The starting design is a nanobody directed at an archaeal ABM domain-containing protein, whose sequence here may represent a single domain. Every structure and binding outcome below comes from computational prediction, not measurement. Residues are numbered sequentially along each chain, without an antibody numbering scheme.

Target: MILVQNHLKVKKEYAEAFENAFRNSAHSVDGFPGFVRNEVLRPIKGEEYIVAAYWATMDDFKRWMGSDQFRKAHSGGKLPSEAFNGESRITIHETI

Starting nanobody: QVQLVESGGGLVQAGGSLRLSCAASGFSGGFLFSYWYRQAPGKEREWVAAIDKDGSFIRYADSVKGRFTISRDNAKNTVYLQMNSLKPEDTAVYYCNVIKGFVIFADNSYWGQGTQVTVSA

Predicted complex (target, then binder):
């Protein structure tokens, strides 16, 4: 099982809008083959939110990223780019 | 900040070939996915091809399968589209698009300004 984490610095004035956008779309990937679950982690210490998703395999995650569902979800952001401090970064880990 | 520059467009006769390039700057970590899109005058932008970071996952729109090949050169931070057997219906502005991460709520998607491809009968 893999954990895909997107690390994001969300400006304070956009934090509520960001969290609401996730709540409204958190289930958009439910039922896609190999998807396990997702969650958003709010920073308690530090600046970064983490958008986390568990996938059964790396191939399942790649298949999702190559799908029409993924492309449509990423063709128009719901928040402006100014809502974020700097670039996001992706980390991927395998569970042991 | 990420910048994408497409090049290699131009005028070509039907049956001809072109190779498009998309050079990225302002980012050295590679992209999760890179895409080619195209938009003909008066039409919606349509997806053409996709390639993942390591080149192990490649997909094409049905209209270009067998004629177009997407590839990447990680050392040059560049994505390519080899277009063979071009048809007048391939005439469009071609756009490079990259995804650095999957973020449903923000622009984590970067677009180039496009390169014109014109295929004459």
């Amino acid at each position: 099982m893999i954990l895909v984490q997107n690390h994001l610095k969300v400006k304070k004035e956009y934090a509520e809008a960001f969290e609401n956008a996730f709540r409204n779309s958190a289930h958009s990937v439910d039922g896609f083959p190999g998807f396990v679950r997702n969650e958003v982690l709010r920073p308690i210490k530090g600046e970064e939110y983490i958008v986390a998703a568990y996938w059964a395999t790396m191939d399942d995650f790649k298949r999702w990223m190559g799908s029409d569902q993924f492309r449509k979800a990423h063709s128009g952001g719901k928040l402006p780019s100014e809502a974020f401090n700097g670039e996001s970064r992706i980390t991927i880990h395998e569970t042991i | 900040q990420v910048q994408l520059v497409e090049s290699g467009g131009g005028l070509v006769q039907a049956g001809g070939s072109l190779r498009l390039s998309c050079a990225a700057s302002g980012f050295s970590g590679g992209f999760l996915f890179s895409y080619w899109y195209r938009q003909a005058p008066g039409k919606e932008r349509e997806w053409v091809a996709a390639i993942d970071k390591d080149g192990s996952f490649i997909r094409y729109a049905d209209s270009v399968k067998g004629r177009f090949t997407i590839s990447r050169d990680n050392a040059k931070n560049t994505v390519y589209l080899q277009m063979n057997s071009l048809k007048p219906e391939d005439t469009a502005v071609y756009y490079c698009n990259v995804i650095k991460g999957f973020v449903i709520f923000a622009d984590n998607s970067y677009w180039g300004q496009g390169t014109q491809v014109t295929v004459s009968a």

CDR3 makes the broadest contact. Its F102 sits among the target's V4, A53, W64, F70, H74 and I90, its F105 rests on the target's F18, A21 and F22, and its K100 forms a salt bridge with the target's E87. CDR1 lies against the helix carrying the target's M65, while D52, D54 and S56 of CDR2 gather around the target's K62. Each variant is built on, and compared with, the best design so far, called the baseline.

## Variant 1: F57Y

The first mutation examined is F57Y, in CDR2. Predicted binding is essentially unaffected. Tyrosine lies against the target's K62 and R63 just as phenylalanine does, so the added hydroxyl appears to bring little. The baseline stays.

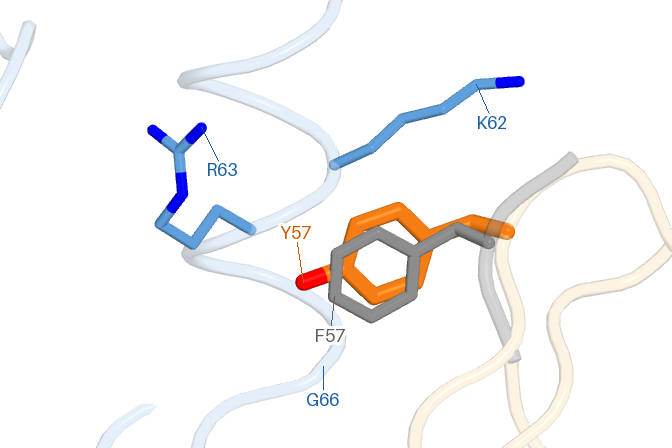
F57Y beside the target's K62, R63 and G66, with the old side chain gray, the new one orange and target residues blue. Here and below, any dashes link polar atoms that lie close in one sampled model; the text counts only contacts that most of the models share.

## Variant 2: I104V

For I104V, in CDR3, the predicted call is little change in binding. Isoleucine packs against the target's H74, whereas the shorter valine only grazes A73 and H74. The binder's F102 also loses H74, so these contacts seem to matter little in this design. The mutation is not kept.

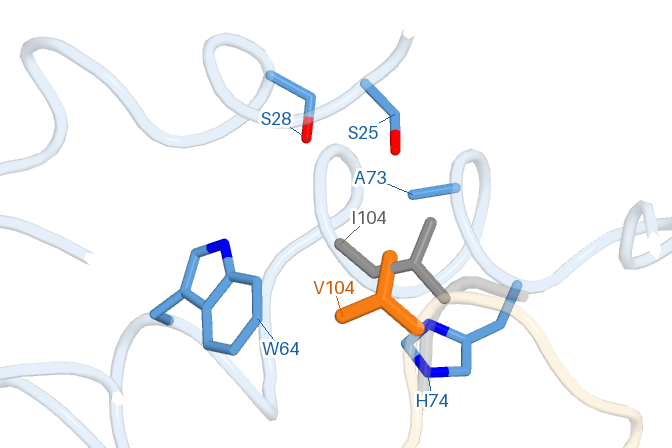
I104V with the target's S25, S28, W64, A73 and H74.

## Variant 3: Y35L, F102W and D107E

Together, Y35L, F102W and D107E lower predicted affinity. The variant cannot be placed on the target with confidence, so its contacts are unknown. Leucine removes the hydroxyl that bonds to the backbone of the target's M65, tryptophan adds bulk at an enclosed site, and glutamate lengthens a residue that only brushes the target's G77 and L79. The blame cannot be divided, and all three are dropped.

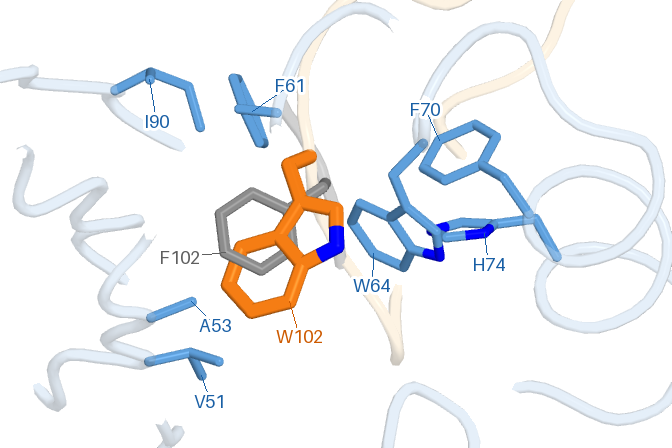
F102W among the target's V51, A53, F61, W64, F70, H74 and I90.

## Variant 4: F33I, F105M and Y110D

Here F33I, F105M and Y110D are examined together. Modelled binding is about the same. I33 keeps the target's M65 but loses G66. M105 covers the target's F18, A21 and F22, adds packing on L79, and extends the backbone hydrogen bonding to K78, suggesting that a flexible hydrophobic chain can serve here. Position 110 has no steady contact either way. Gains and losses may cancel, and the baseline stands.

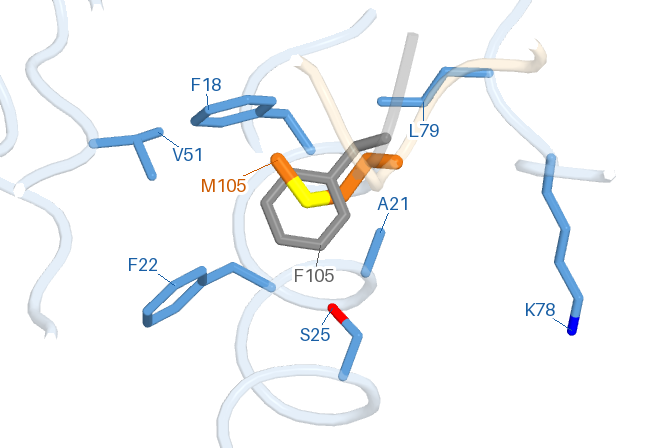
F105M with the target's F18, A21, F22, S25, V51, K78 and L79.

## Variant 5: Y35I

With Y35I alone, in CDR1, the prediction is reduced binding. No reliable pose emerges. Tyrosine hydrogen-bonds to the backbone of the target's M65 and packs on R71, and isoleucine has neither its hydroxyl nor its reach. Losing the tyrosine could therefore be enough to explain variant 3 as well. Y35 stays.

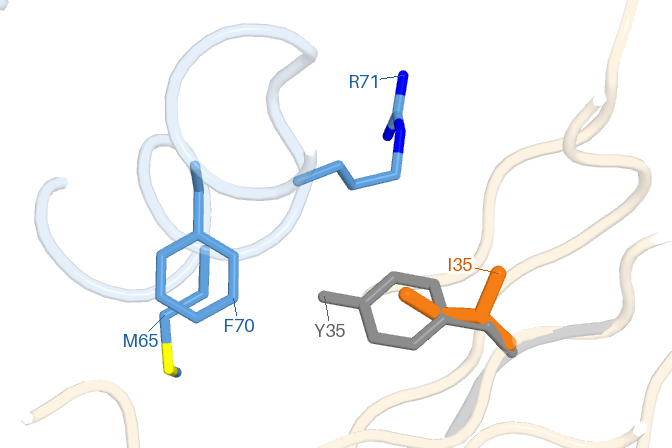
Y35I, laid onto the earlier design's pose, near the target's M65, F70 and R71.

## Variant 6: G101L

G101L, in CDR3, leaves predicted affinity about where it is. Glycine only skims the target's N6, H74 and I90, while leucine packs on S88. The target's H74 meanwhile trades the binder's F102 for I99. There is room for a side chain, but a small polar partner probably offers leucine little reward. Glycine is retained.

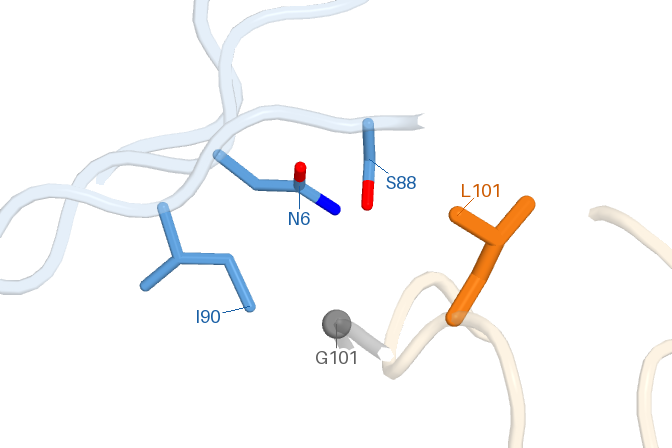
G101L near the target's N6, S88 and I90.

## Variant 7: F102E

Next to be examined is F102E, in CDR3. Predicted binding is greatly enhanced. Phenylalanine sits in a largely hydrophobic cluster and bonds to the target's N6 through its backbone. Glutamate gives up that packing, hydrogen-bonds to N6 with its side chain, and lies against the target's F61 and M65.

Other contacts shift too. The binder's V103 moves from the target's L8 to V51, its L32 gains F61, and its S28 bonds to E87. A plausible reading is that a slim, polar-tipped residue satisfies N6 and lets the loops settle better than the ring allows. This becomes the baseline.

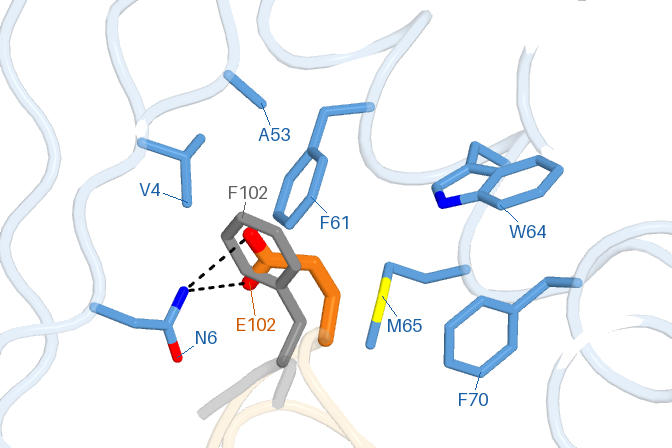
F102E among the target's V4, N6, A53, F61, W64, M65 and F70.

## Variant 8: Y35W, E102S and A106M

For Y35W, E102S and A106M combined, the predicted call is much weaker binding. W35 packs on the target's F70 but lacks the bond to the M65 backbone. S102 keeps the target's N6 and F61 and loses M65, while M106 touches the same L8 and F84 as alanine. The change at 35 is a suspect, given variant 5, but no mutation is isolated. None is carried forward.

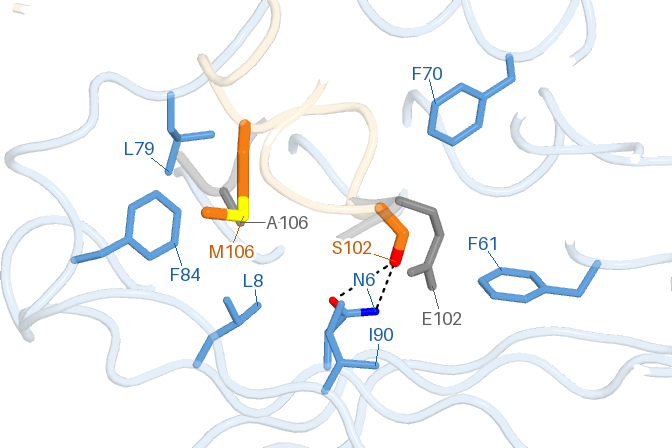
E102S and A106M with the target's N6, L8, F61, F70, L79, F84 and I90.

## Variant 9: S56N

S56N, in CDR2, sharply lowers predicted affinity. Serine hydrogen-bonds to the target's K62, and asparagine makes no steady contact. That lone visible change does not readily account for so large a drop. Serine stays.

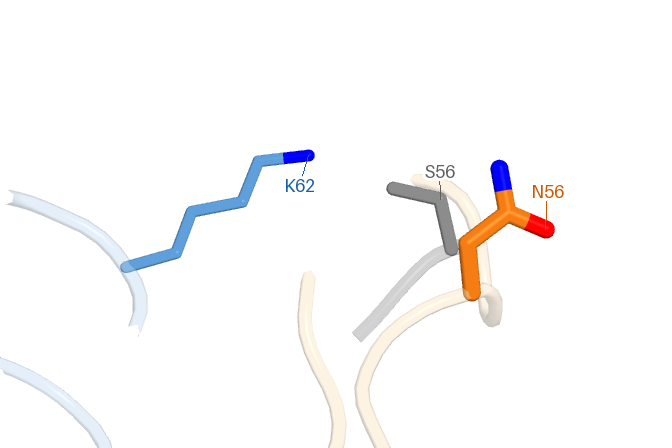
S56N beside the target's K62.

## Variant 10: E102I

Here E102I is examined. Binding is predicted to be greatly diminished. Isoleucine keeps the target's F61 and M65 and adds V4 and W64, but its side chain cannot hydrogen-bond to N6. The binder's N108 loses its own bond to that residue. As with phenylalanine, more hydrophobic packing appears to be a poor trade for a polar partner to N6. Glutamate remains.

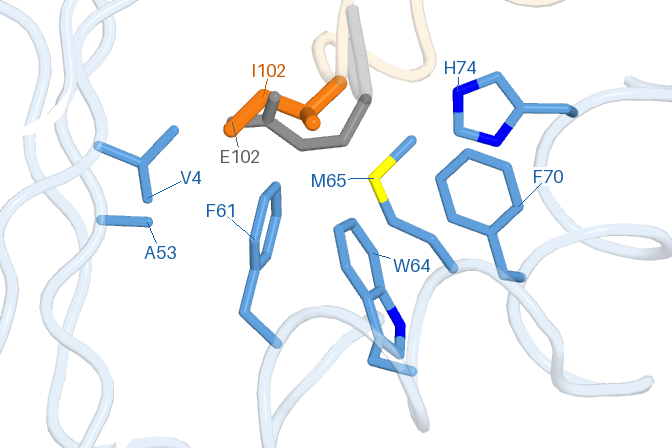
E102I among the target's V4, A53, F61, W64, M65, F70 and H74.

## Variant 11: A106I

The prediction for A106I, in CDR3, is improved binding. Isoleucine meets the same target residues as alanine, L8 and F84, and its larger branched side chain probably fills the space against them more completely. Nearby, the binder's I104 gains the target's S25 and A73 and its I99 gains H74, although its D107 leaves S81 and F84. A106I joins F102E in the baseline.

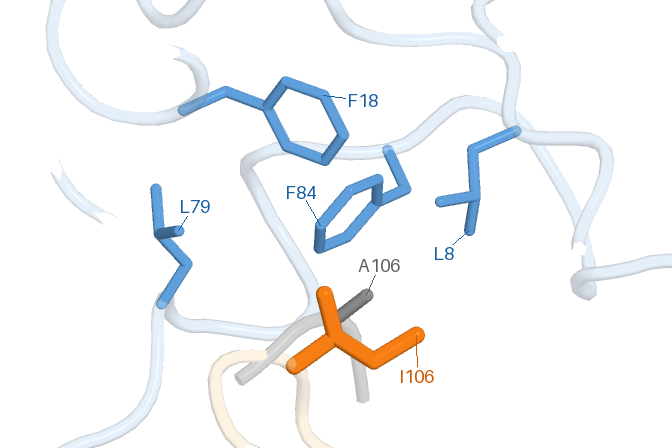
A106I with the target's L8, F18, L79 and F84.

## Variant 12: D107N

D107N, in CDR3, keeps modelled affinity roughly unchanged. Aspartate only grazes the target's K78 and L79, whereas asparagine packs on K78 and hydrogen-bonds to the L79 backbone. Such contacts with a target loop may be worth little if they merely replace water. The mutation is not adopted.

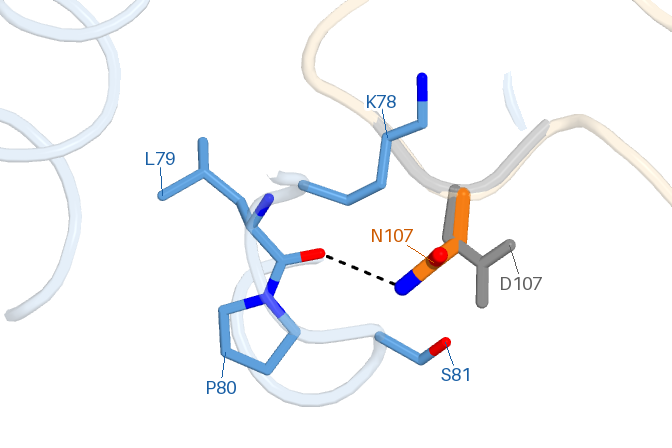
D107N along the target's K78, L79, P80 and S81.

## Variant 13: F33W

The mutation examined here is F33W, in CDR1. Predicted binding is much weaker. Tryptophan keeps phenylalanine's contacts with the target's K62 and M65 and adds G66. However, the binder's L32 loses the target's F61, its I106 loses L8, and its I104 loses a backbone bond to K78. The larger ring may nudge the whole binder out of its fit. F33 is retained.

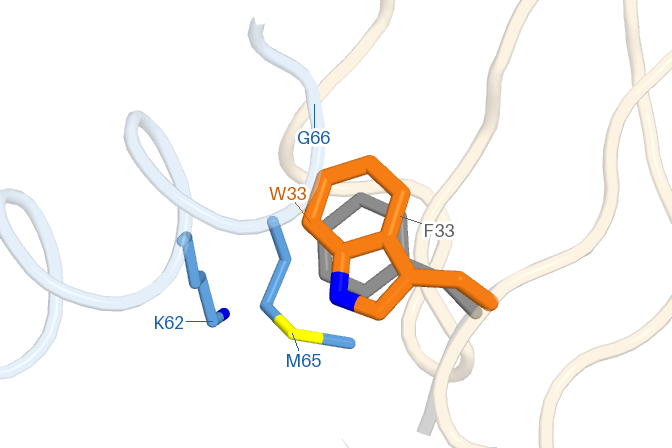
F33W against the target's K62, M65 and G66.

## Variant 14: S56D

For S56D, the predicted call is no real change in binding. Aspartate gives up serine's hydrogen bond and only brushes the target's K62, so loss of that bond cannot by itself explain the S56N result. A negative charge near the lysine may compensate in a way that neutral asparagine cannot. The baseline holds.

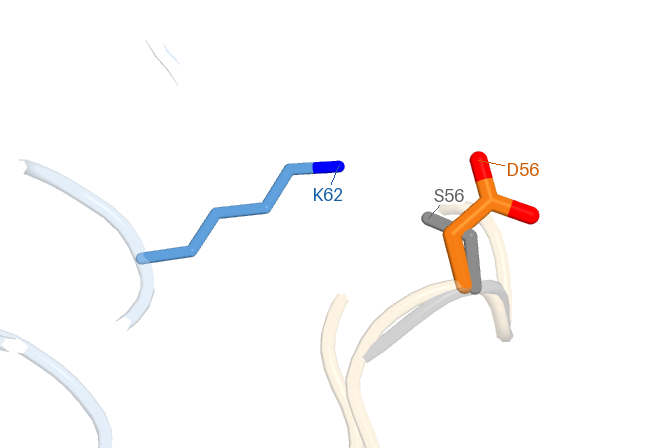
S56D beside the target's K62.

## Variant 15: S34T

S34T, in CDR1, leaves expected affinity about the same. Neither serine nor threonine has a steady target contact, so the extra methyl group has little to act on. The binder's F57 picks up the target's G66 without evident benefit. The mutation is not kept.

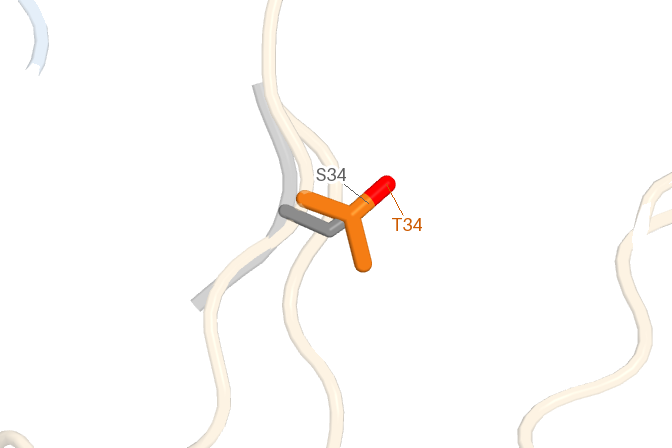
S34T, with no target residue close enough to be drawn.

## Variant 16: S34T, S56D and D107N

Here S34T, S56D and D107N are examined as a set. Predicted binding is largely unaffected. T34 stays off the target and D56 grazes the target's K62. N107 repeats its contacts with the target's K78 and L79 and adds a hydrogen bond to S81. Mutations that are neutral singly are also neutral together here, and the baseline is unchanged.

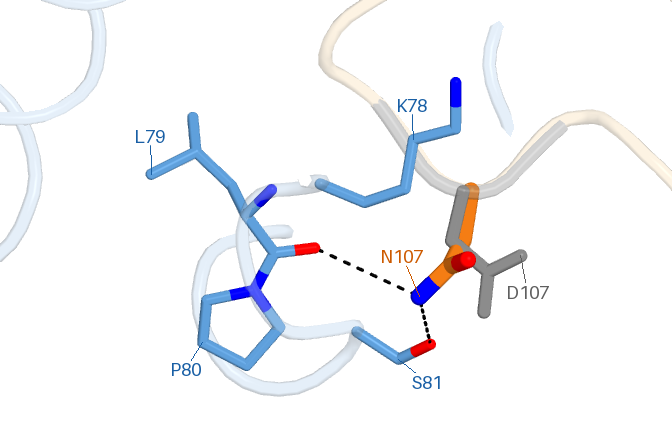
D107N with the target's K78, L79, P80 and S81.

## Variant 17: I106R

With I106R, the prediction is a large reduction in binding. Arginine keeps the target's F84 and bonds to the G86 backbone, but leaves L8. The binder's E102 also loses its bond to the target's N6, and its V103 loses V51. A long, charged side chain seems to suit this hydrophobic patch poorly and to disturb the rest of CDR3. Isoleucine stays.

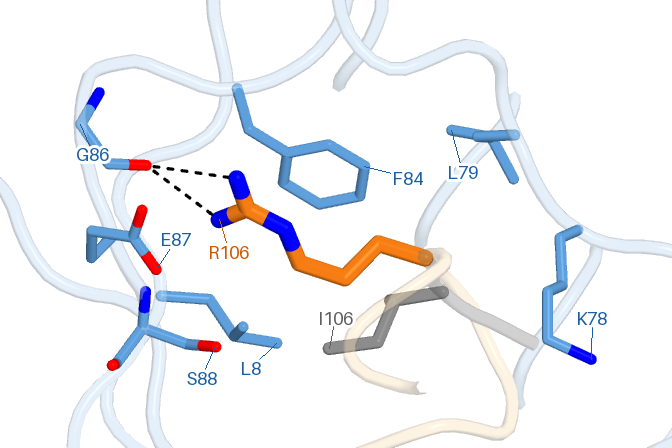
I106R with the target's L8, K78, L79, F84, G86, E87 and S88.

## Variant 18: F33L

F33L lowers predicted affinity by a large margin. Leucine holds the target's M65 but loses K62, and the binder's framework residue W47 loses the target's R71. With tryptophan also faring badly, phenylalanine appears to be the size and shape that fits this baseline. F33I was tolerated in variant 4, but alongside other mutations and before F33 packed on K62. F33 remains.

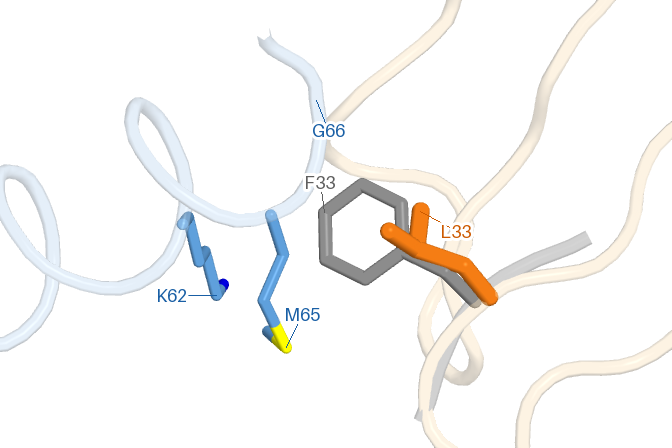
F33L near the target's K62, M65 and G66.

## Variant 19: L32F, S56D and D107R

Here L32F, S56D and D107R are examined together. Predicted binding is enhanced. L32 packs on the target's F61 and M65, but F32 has no steady contact. Instead the binder's neighbouring F31 takes over that surface and reaches the target's M58, which suggests that CDR1 rearranges.

R107 packs on the target's K78 and P80 and bonds to the L79 backbone, while D56 again only brushes K62. The binder's E102 loses the target's M65, and its I106 loses L8. Since S56D is neutral alone, the gain probably involves L32F, D107R or both, but neither is isolated. All three are carried forward.

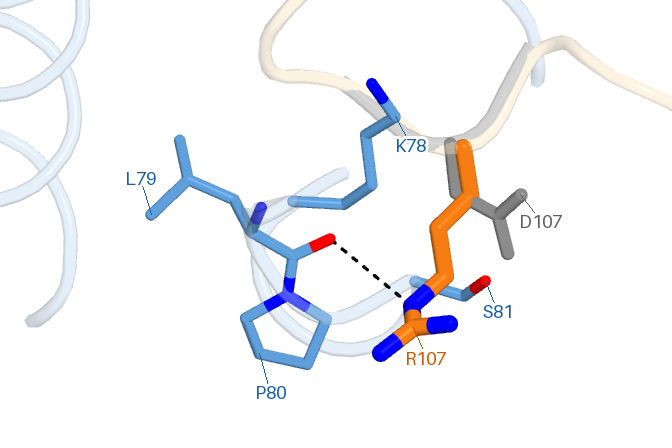
D107R along the target's K78, L79, P80 and S81.

## The best design

Variant 19 is the best overall, carrying L32F, S56D, F102E, A106I and D107R. Its interface is modelled with confidence, and it is predicted to bind far better than the start.

Final nanobody: QVQLVESGGGLVQAGGSLRLSCAASGFSGGFFFSYWYRQAPGKEREWVAAIDKDGDFIRYADSVKGRFTISRDNAKNTVYLQMNSLKPEDTAVYYCNVIKGEVIFIRNSYWGQGTQVTVSA

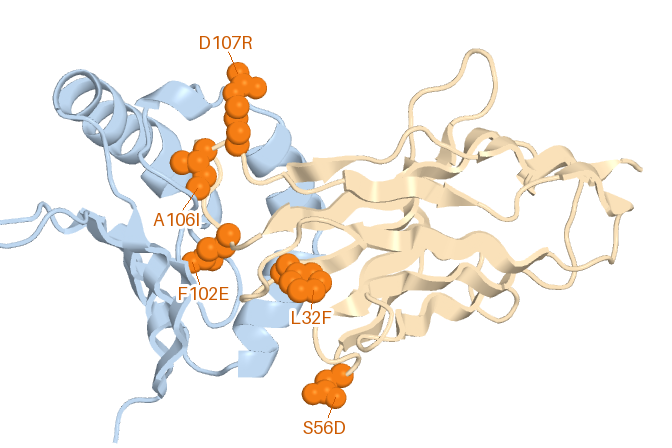
The final complex, with the target pale blue, the binder pale orange and the side chains that differ from the start as orange spheres.

## What the target wants

Along the target's helix around K62 and M65, the predictions favor phenylalanine at binder position 33 and tyrosine at 35, whose hydroxyl reaches the M65 backbone. In the best design, F31 covers the target's M58, F61, M65, I90 and I92, while the binder's D52 and F57 flank K62. Serine or aspartate is acceptable at 56.

In CDR3, the predictions favor glutamate at 102 over phenylalanine or isoleucine. Its bond to the target's N6 is a likely reason, though only the packing on F61 shows in the final model. The binder's I99 and V103 through I106 supply hydrophobic packing, with F105 on the target's F18, A21 and F22 and a branched side chain at 106 against F84. The binder's K100 pairs with the target's E87, and arginine at 107 fits along the K78 to P80 loop, although its separate contribution is unknown.

The predictions argue against replacing Y35, resizing F33, and placing asparagine at 56, isoleucine at 102 or arginine at 106. Extra contact at the mutated residue is a poor guide on this target, because several variants gain it while losing contacts elsewhere and are predicted to bind much more weakly.